# Swapping side chains on a minibinder for cofilin-1-A-like

The target is cofilin-1-A-like from Gadus: MTSGVRVSAEASNCIESIKIRLNKEDPRDRFKALFFTINEGEIGVDSTLQIKDVDGEDQDAYKVLKMKLQEYPACYVVYDCCYETKETEKNELIFIMWIPDHTKIKMKMLYASSKDSIKRALAACGIKHDWQINDTSDLLDQSAFLSKIGKGIIKLEGKDVKD

The starting design is an 88-residue minibinder: GESSPRKQEKLERFENFFPKNGDDPAIFDAFKHALMRGISAAIPFFKSLLKILENSDDDADEDDKEERRELKKIFRDFLEFLKEEEAQ

In silico complex, binder last:
Amino acid sequence: MTSGVRVSAEASNCIESIKIRLNKEDPRDRFKALFFTINEGEIGVDSTLQIKDVDGEDQDAYKVLKMKLQEYPACYVVYDCCYETKETEKNELIFIMWIPDHTKIKMKMLYASSKDSIKRALAACGIKHDWQINDTSDLLDQSAFLSKIGKGIIKLEGKDVKD
Amino acid sequence: GESSPRKQEKLERFENFFPKNGDDPAIFDAFKHALMRGISAAIPFFKSLLKILENSDDDADEDDKEERRELKKIFRDFLEFLKEEEAQ
Repeated sequence: MTSGVRVSAEASNCIESIKIRLNKEDPRDRFKALFFTINEGEIGVDSTLQIKDVDGEDQDAYKVLKMKLQEYPACYVVYDCCYETKETEKNELIFIMWIPDHTKIKMKMLYASSKDSIKRALAACGIKHDWQINDTSDLLDQSAFLSKIGKGIIKLEGKDVKD
Repeated sequence: GESSPRKQEKLERFENFFPKNGDDPAIFDAFKHALMRGISAAIPFFKSLLKILENSDDDADEDDKEERRELKKIFRDFLEFLKEEEAQ
């Protein structure tokens, strides 16, 4: 039935953890982002961010996310994005397939062809946005990033947005 | 009608492009999995991969440029084959 790249047990545990902790955990211990890579036909978690890793006075999770993404020629990310409009505060899980245009073609093919495997593992997580990023400015430029999320955003990760 | 030899020939072009080392076998296994789910499900899978190939940055090294060009030809031909099969 199922073939292709598999999700490691550790990666599955991290996925379950981000799912469960959205509702019941100490906010500082909750995963803020999970970074997945493929090695020898297996999707594993390569690194994580917890809220405590990004809640310093001069830090924000979006800035840290951008810096970590530049370490990867390709990866998948599940990012728990917190943002505000005038009416409400929202926390939404964003799935990102990071395959910049400049990355080697076979690596882009590997991640694109394997996406369904990780998406099946994420099926119960309530992913609100499913993005493929080829032009890196679509994520690295805050204005472009916000336009992909929605309209009327006044704060991103607790920081007032420019404009 | 359409026979196994034509389909097998096109699959061999993919398999030859992804040799048995590194993560290349995982890519080809994903192709086979998409095809096993049916032609109608496979077409969008291969179309999305072709879009990635077509939008790739030309700043890649010379080996990547040649691979990208050859792979585009294989994907386009395979997609045309799949659409012909779906129409029948």

The site centers on the target's helical stretch from Ile105 to Arg120, where greasy Ile105, Met109 and Leu110 lie beside charged Lys106 and Lys108. All structures and binding effects here are computed, not measured.

## Step 1: I27N

Ile27, in the binder's second helix, rests against the target's Leu110. Swapping in asparagine is predicted to diminish binding. Asn27 still touches Leu110 and adds a hydrogen bond to the target's Ser113, but the binder's Asp23 loses its contacts. A polar amide is probably a poorer partner for leucine, and Ile27 stays.

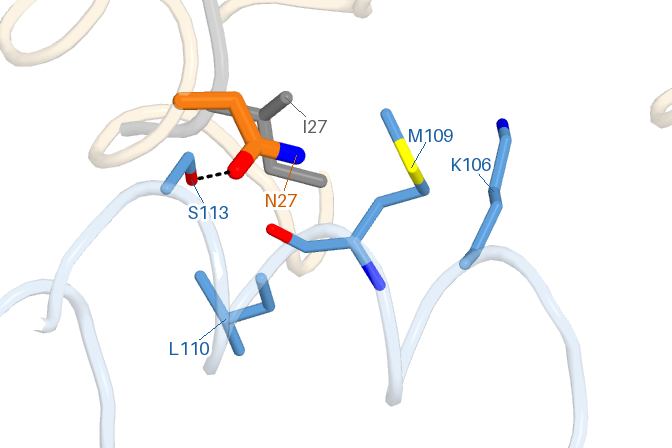
I27N, with the old side chain in gray, the new in orange, and target residues including Leu110 and Ser113 in blue. Each close-up shows one of several predicted models, with close polar atoms joined by dashes; the text counts only contacts that most of the models share.

## Step 2: F18D

Phe18, in the binder's first helix, leans on the target's Lys106. The predicted effect of aspartate is strongly negative, and the variant cannot be placed reliably on the target. Aspartate could in principle pair with lysine, but the ring may be needed to support the binder's fold.

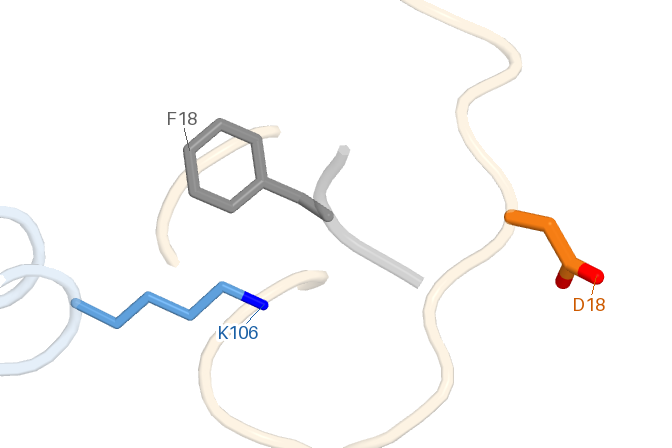
F18D near the target's Lys106, with the variant overlaid on the earlier pose.

## Step 3: E67I

From the binder's fourth helix, Glu67 touches the target's Lys106 and forms a salt bridge with it. Isoleucine here is computed to be favorable, making this the best design so far. Ile67 meets both Ile105 and Lys106, suggesting that nonpolar contact outweighs an exposed charge pair.

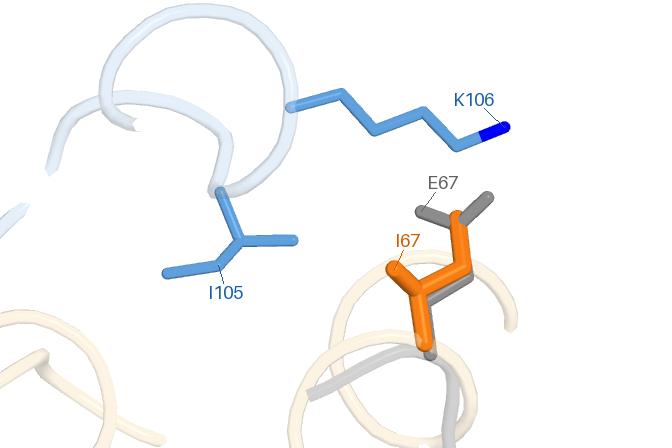
E67I beside the target's Ile105 and Lys106.

## Step 4: D64E

In the same helix, Asp64 touches the target's Lys104 and Ile105 and hydrogen-bonds to the latter's backbone. Glutamate leaves predicted binding essentially unchanged. The longer acid keeps the hydrogen bond, which may be what counts, although the binder's Asp61 loses its salt bridge to Lys104. Asp64 remains.

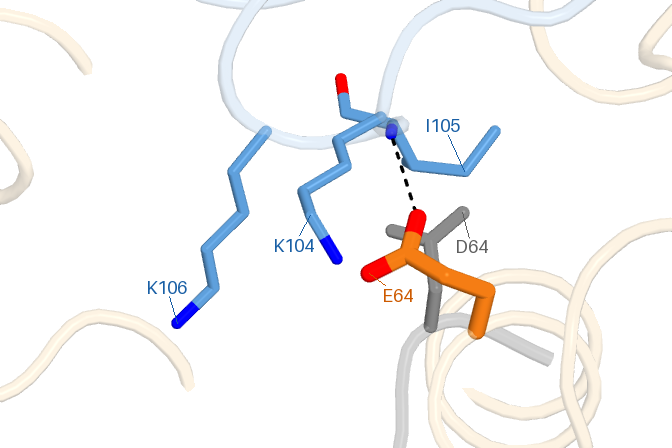
D64E with the target's Lys104, Ile105 and Lys106.

## Step 5: D23F

The binder's loop residue Asp23 touches the target's Leu110 and hydrogen-bonds to the backbone of its Gly41. Phenylalanine is predicted to boost binding and joins Ile67 in the best design so far.

Phe23 lies against Lys106 and Met109. The binder's Asn21 gains a backbone hydrogen bond to Lys106, while its Asp24 gives up a salt bridge with that lysine and moves to Leu110. Covering methionine and the lysine's carbon chain plausibly repays the lost polar contacts.

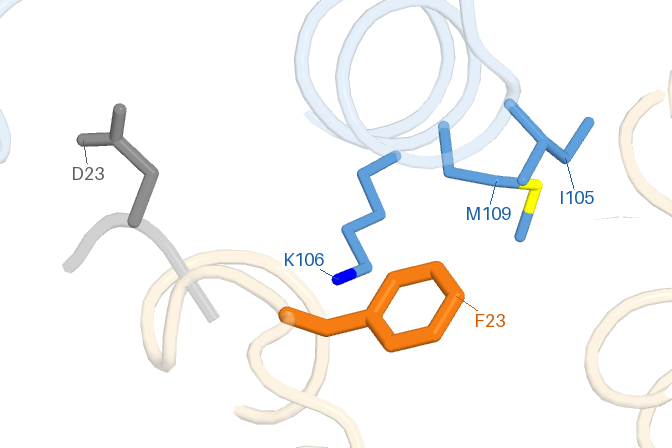
D23F near the target's Ile105, Lys106 and Met109, with the old binder overlaid on the new pose.

## Step 6: F75R

Phe75 reaches from the binder's fourth helix to the target's Met109. The arginine variant is expected to be a much weaker binder and is dropped. Arg75 finds no lasting contact with the target, likely because a charge fits poorly in this greasy spot.

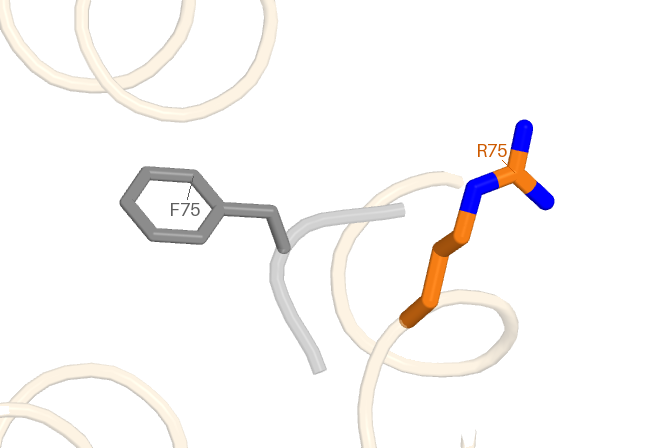
F75R, with the old binder overlaid on the new pose and no target residue near enough to draw.

## Step 7: D24A and I27F

The binder's Asp24 touches the target's Leu110, and Ile27 now meets both Met109 and Leu110. Together, these swaps are computed to be unfavorable. Ala24 loses steady contact, while Phe27 extends to Ser113 and the binder's Phe23 loses Met109. The new ring may crowd the loop, but either swap could be responsible, and neither is kept.

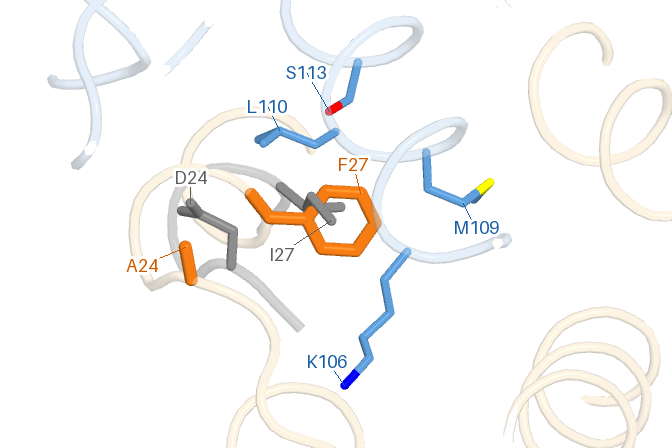
I27F and D24A around the target's Lys106, Met109, Leu110 and Ser113.

## Step 8: F45S and I52W

In the binder's third helix, Phe45 covers the target's Ser113, and Ile52 meets its Ile99 and Lys108. The pair's predicted effect is negative, so both are discarded. Trp52 adds Met109 and Ala112, but Ser45 only grazes Asp116, and the binder's Leu49 loses Met109 and Ser113. The cost could come from a gap at 45, bulk at 52, or both.

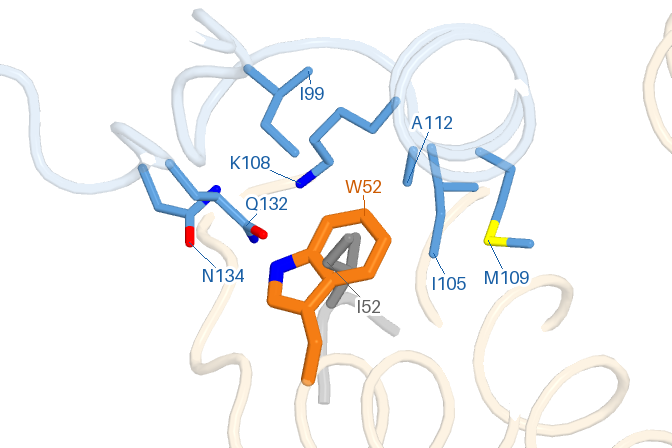
I52W among target residues including Ile99, Lys108, Met109 and Ala112.

## Step 9: F45H

Phe45, the ring over the target's Ser113, now changes alone. Histidine is predicted to diminish binding sharply. His45 merely brushes Ala112, Ser113 and Asp116, and the binder's Arg37 sits near the like-charged target Arg120. A smaller, polar ring probably covers this surface less well.

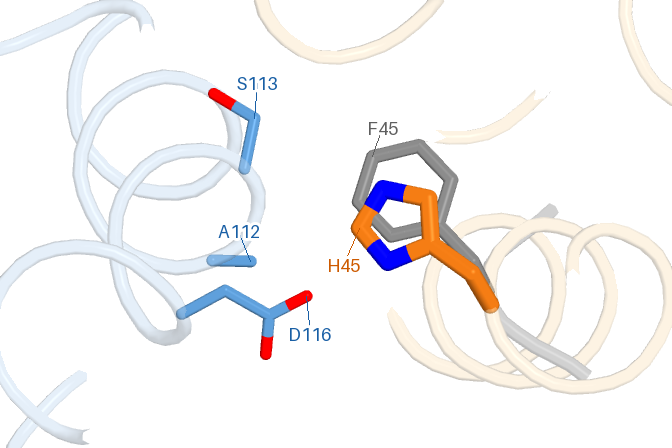
F45H facing the target's Ala112, Ser113 and Asp116.

## Step 10: L53F

Leu53, also in the binder's third helix, nestles against the target's Ile105 and Met109. Phenylalanine is computed to be highly unfavorable. It keeps both partners, but the binder's Leu49 loses Met109 and its Ile52 loses Ile99, as though the ring wedges the helix away.

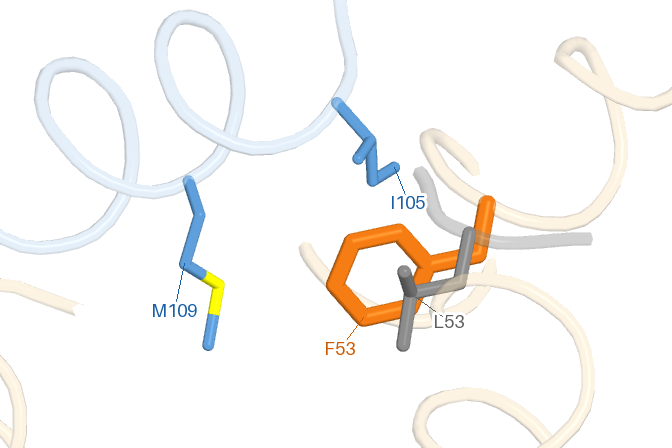
L53F against the target's Ile105 and Met109.

## Step 11: F45W

This swap enlarges the binder's ring over the target's Ser113. A weaker binder is expected. Trp45 gains no new partner, and the binder's Arg37 again approaches the target's Arg120. With histidine also losing ground, the position seems suited to phenylalanine's size and nonpolar character.

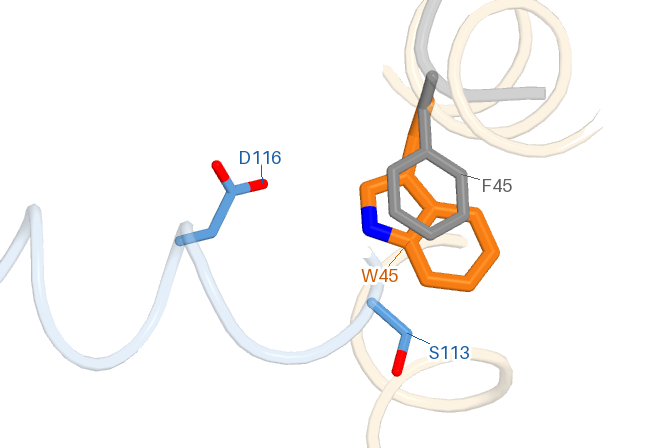
F45W near the target's Ser113 and Asp116.

## Step 12: H33Q

His33, in the binder's second helix, touches and hydrogen-bonds to the target's Ser3. With glutamine, the predicted effect is roughly neutral. Gln33 hardly reaches Ser3, so this peripheral bond appears to contribute little. His33 is retained.

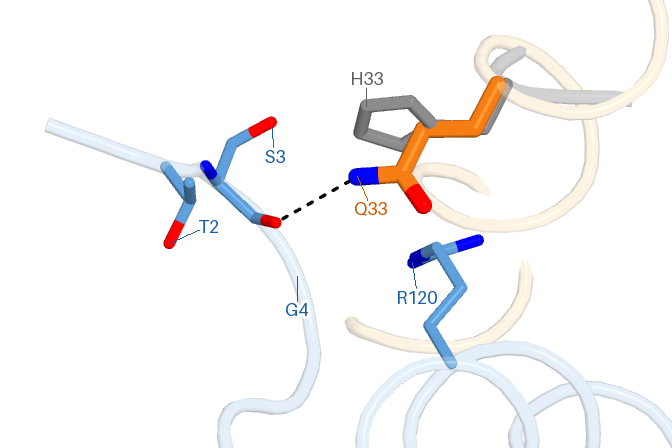
H33Q near the target's Thr2, Ser3, Gly4 and Arg120.

## Step 13: I27F and L53K

The binder's Ile27 and Leu53 share the target's Met109, and also touch Leu110 and Ile105 respectively. The double swap is predicted to diminish binding greatly, and no dependable bound arrangement emerges. Burying a lysine is a plausible cause, though Phe27 may contribute too.

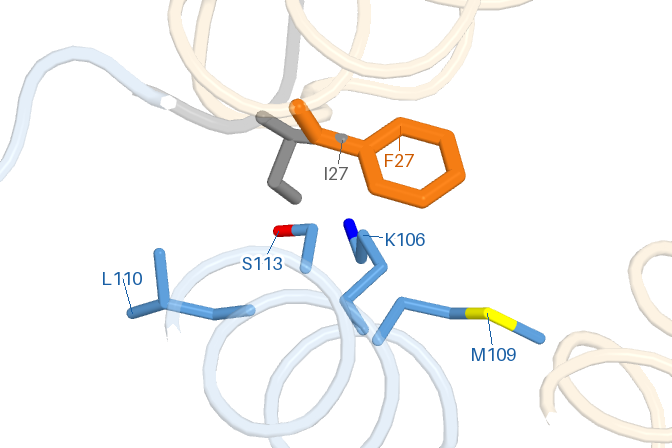
I27F with the target's Lys106, Met109, Leu110 and Ser113.

## Step 14: G22A

Gly22, in the binder's loop, only skims the target's Lys106. Adding a methyl group has a large negative predicted effect. Ala22 is just as marginal a contact, but its neighbors Asn21 and Phe23 both lose their hold on Lys106. The loop may need a backbone shape that glycine adopts more easily.

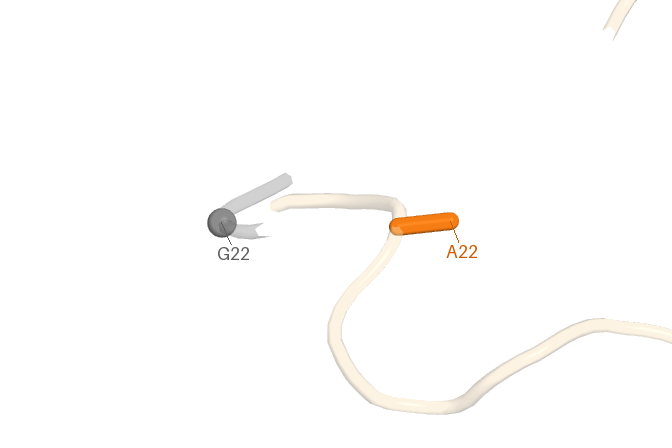
G22A, with the old binder overlaid on the new pose and no target residue near enough to draw.

## Step 15: A26N and N55H

Ala26, in the binder's second helix, lightly brushes the target's Val5 and Leu110, while Asn55, in the third, just reaches its Asp101. The combination is predicted to boost binding and is kept. Asn26 settles against the target's Gly4 and Val5, whereas His55 stays at the fringe. Extra reach at 26 may help, but neither swap was tried alone.

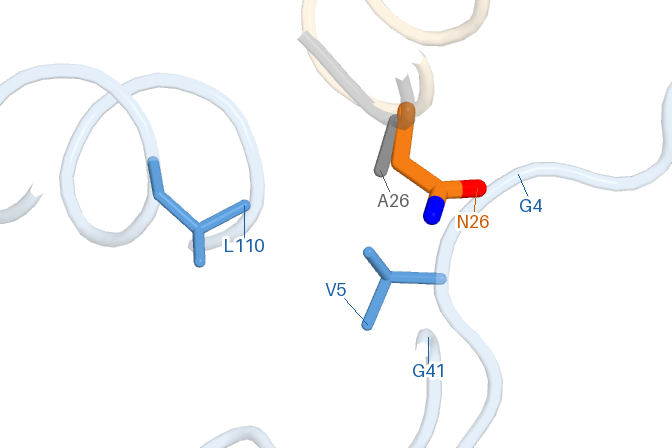
A26N with the target's Gly4, Val5, Gly41 and Leu110.

## What this target wants

The best design overall carries D23F, A26N, N55H and E67I, and is expected to be a much stronger binder than the start: GESSPRKQEKLERFENFFPKNGFDPNIFDAFKHALMRGISAAIPFFKSLLKILEHSDDDADEDDKEIRRELKKIFRDFLEFLKEEEAQ

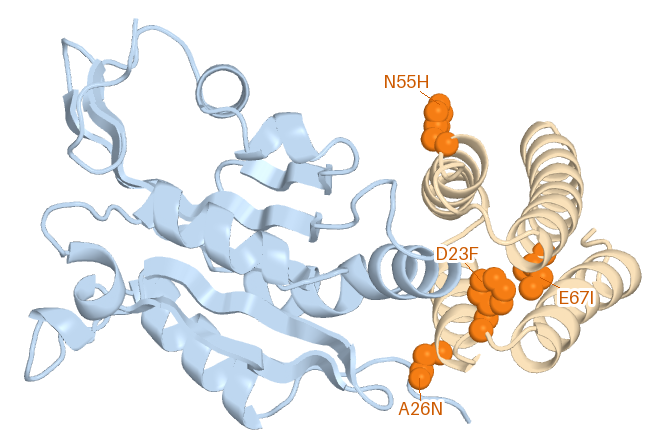
The final complex, with the target pale blue, the binder pale orange and the changed side chains as orange spheres.

The predictions favor a nonpolar cluster around the target's Met109, built from the binder's Phe23, Ile27, Leu49, Leu53 and Phe75. Shape seems to matter too: isoleucine at 27, leucine at 53 and phenylalanine at 45, over the target's Ser113, beat every alternative tried. Isoleucine is preferred to glutamate at 67, although it makes no clear target contact in the final model.

At the rim, the binder's Asn21 backbone bonds to Lys106, Ser56 bonds to Lys108, Asp64 pairs with Lys104, and Asn26 lies on Gly4 and Val5. Binder positions 33 and 64 tolerate similar polar residues.

The predictions argue against adding charge to the greasy center, enlarging side chains that already fit, or replacing the binder's Phe18 and Gly22, which may support its shape.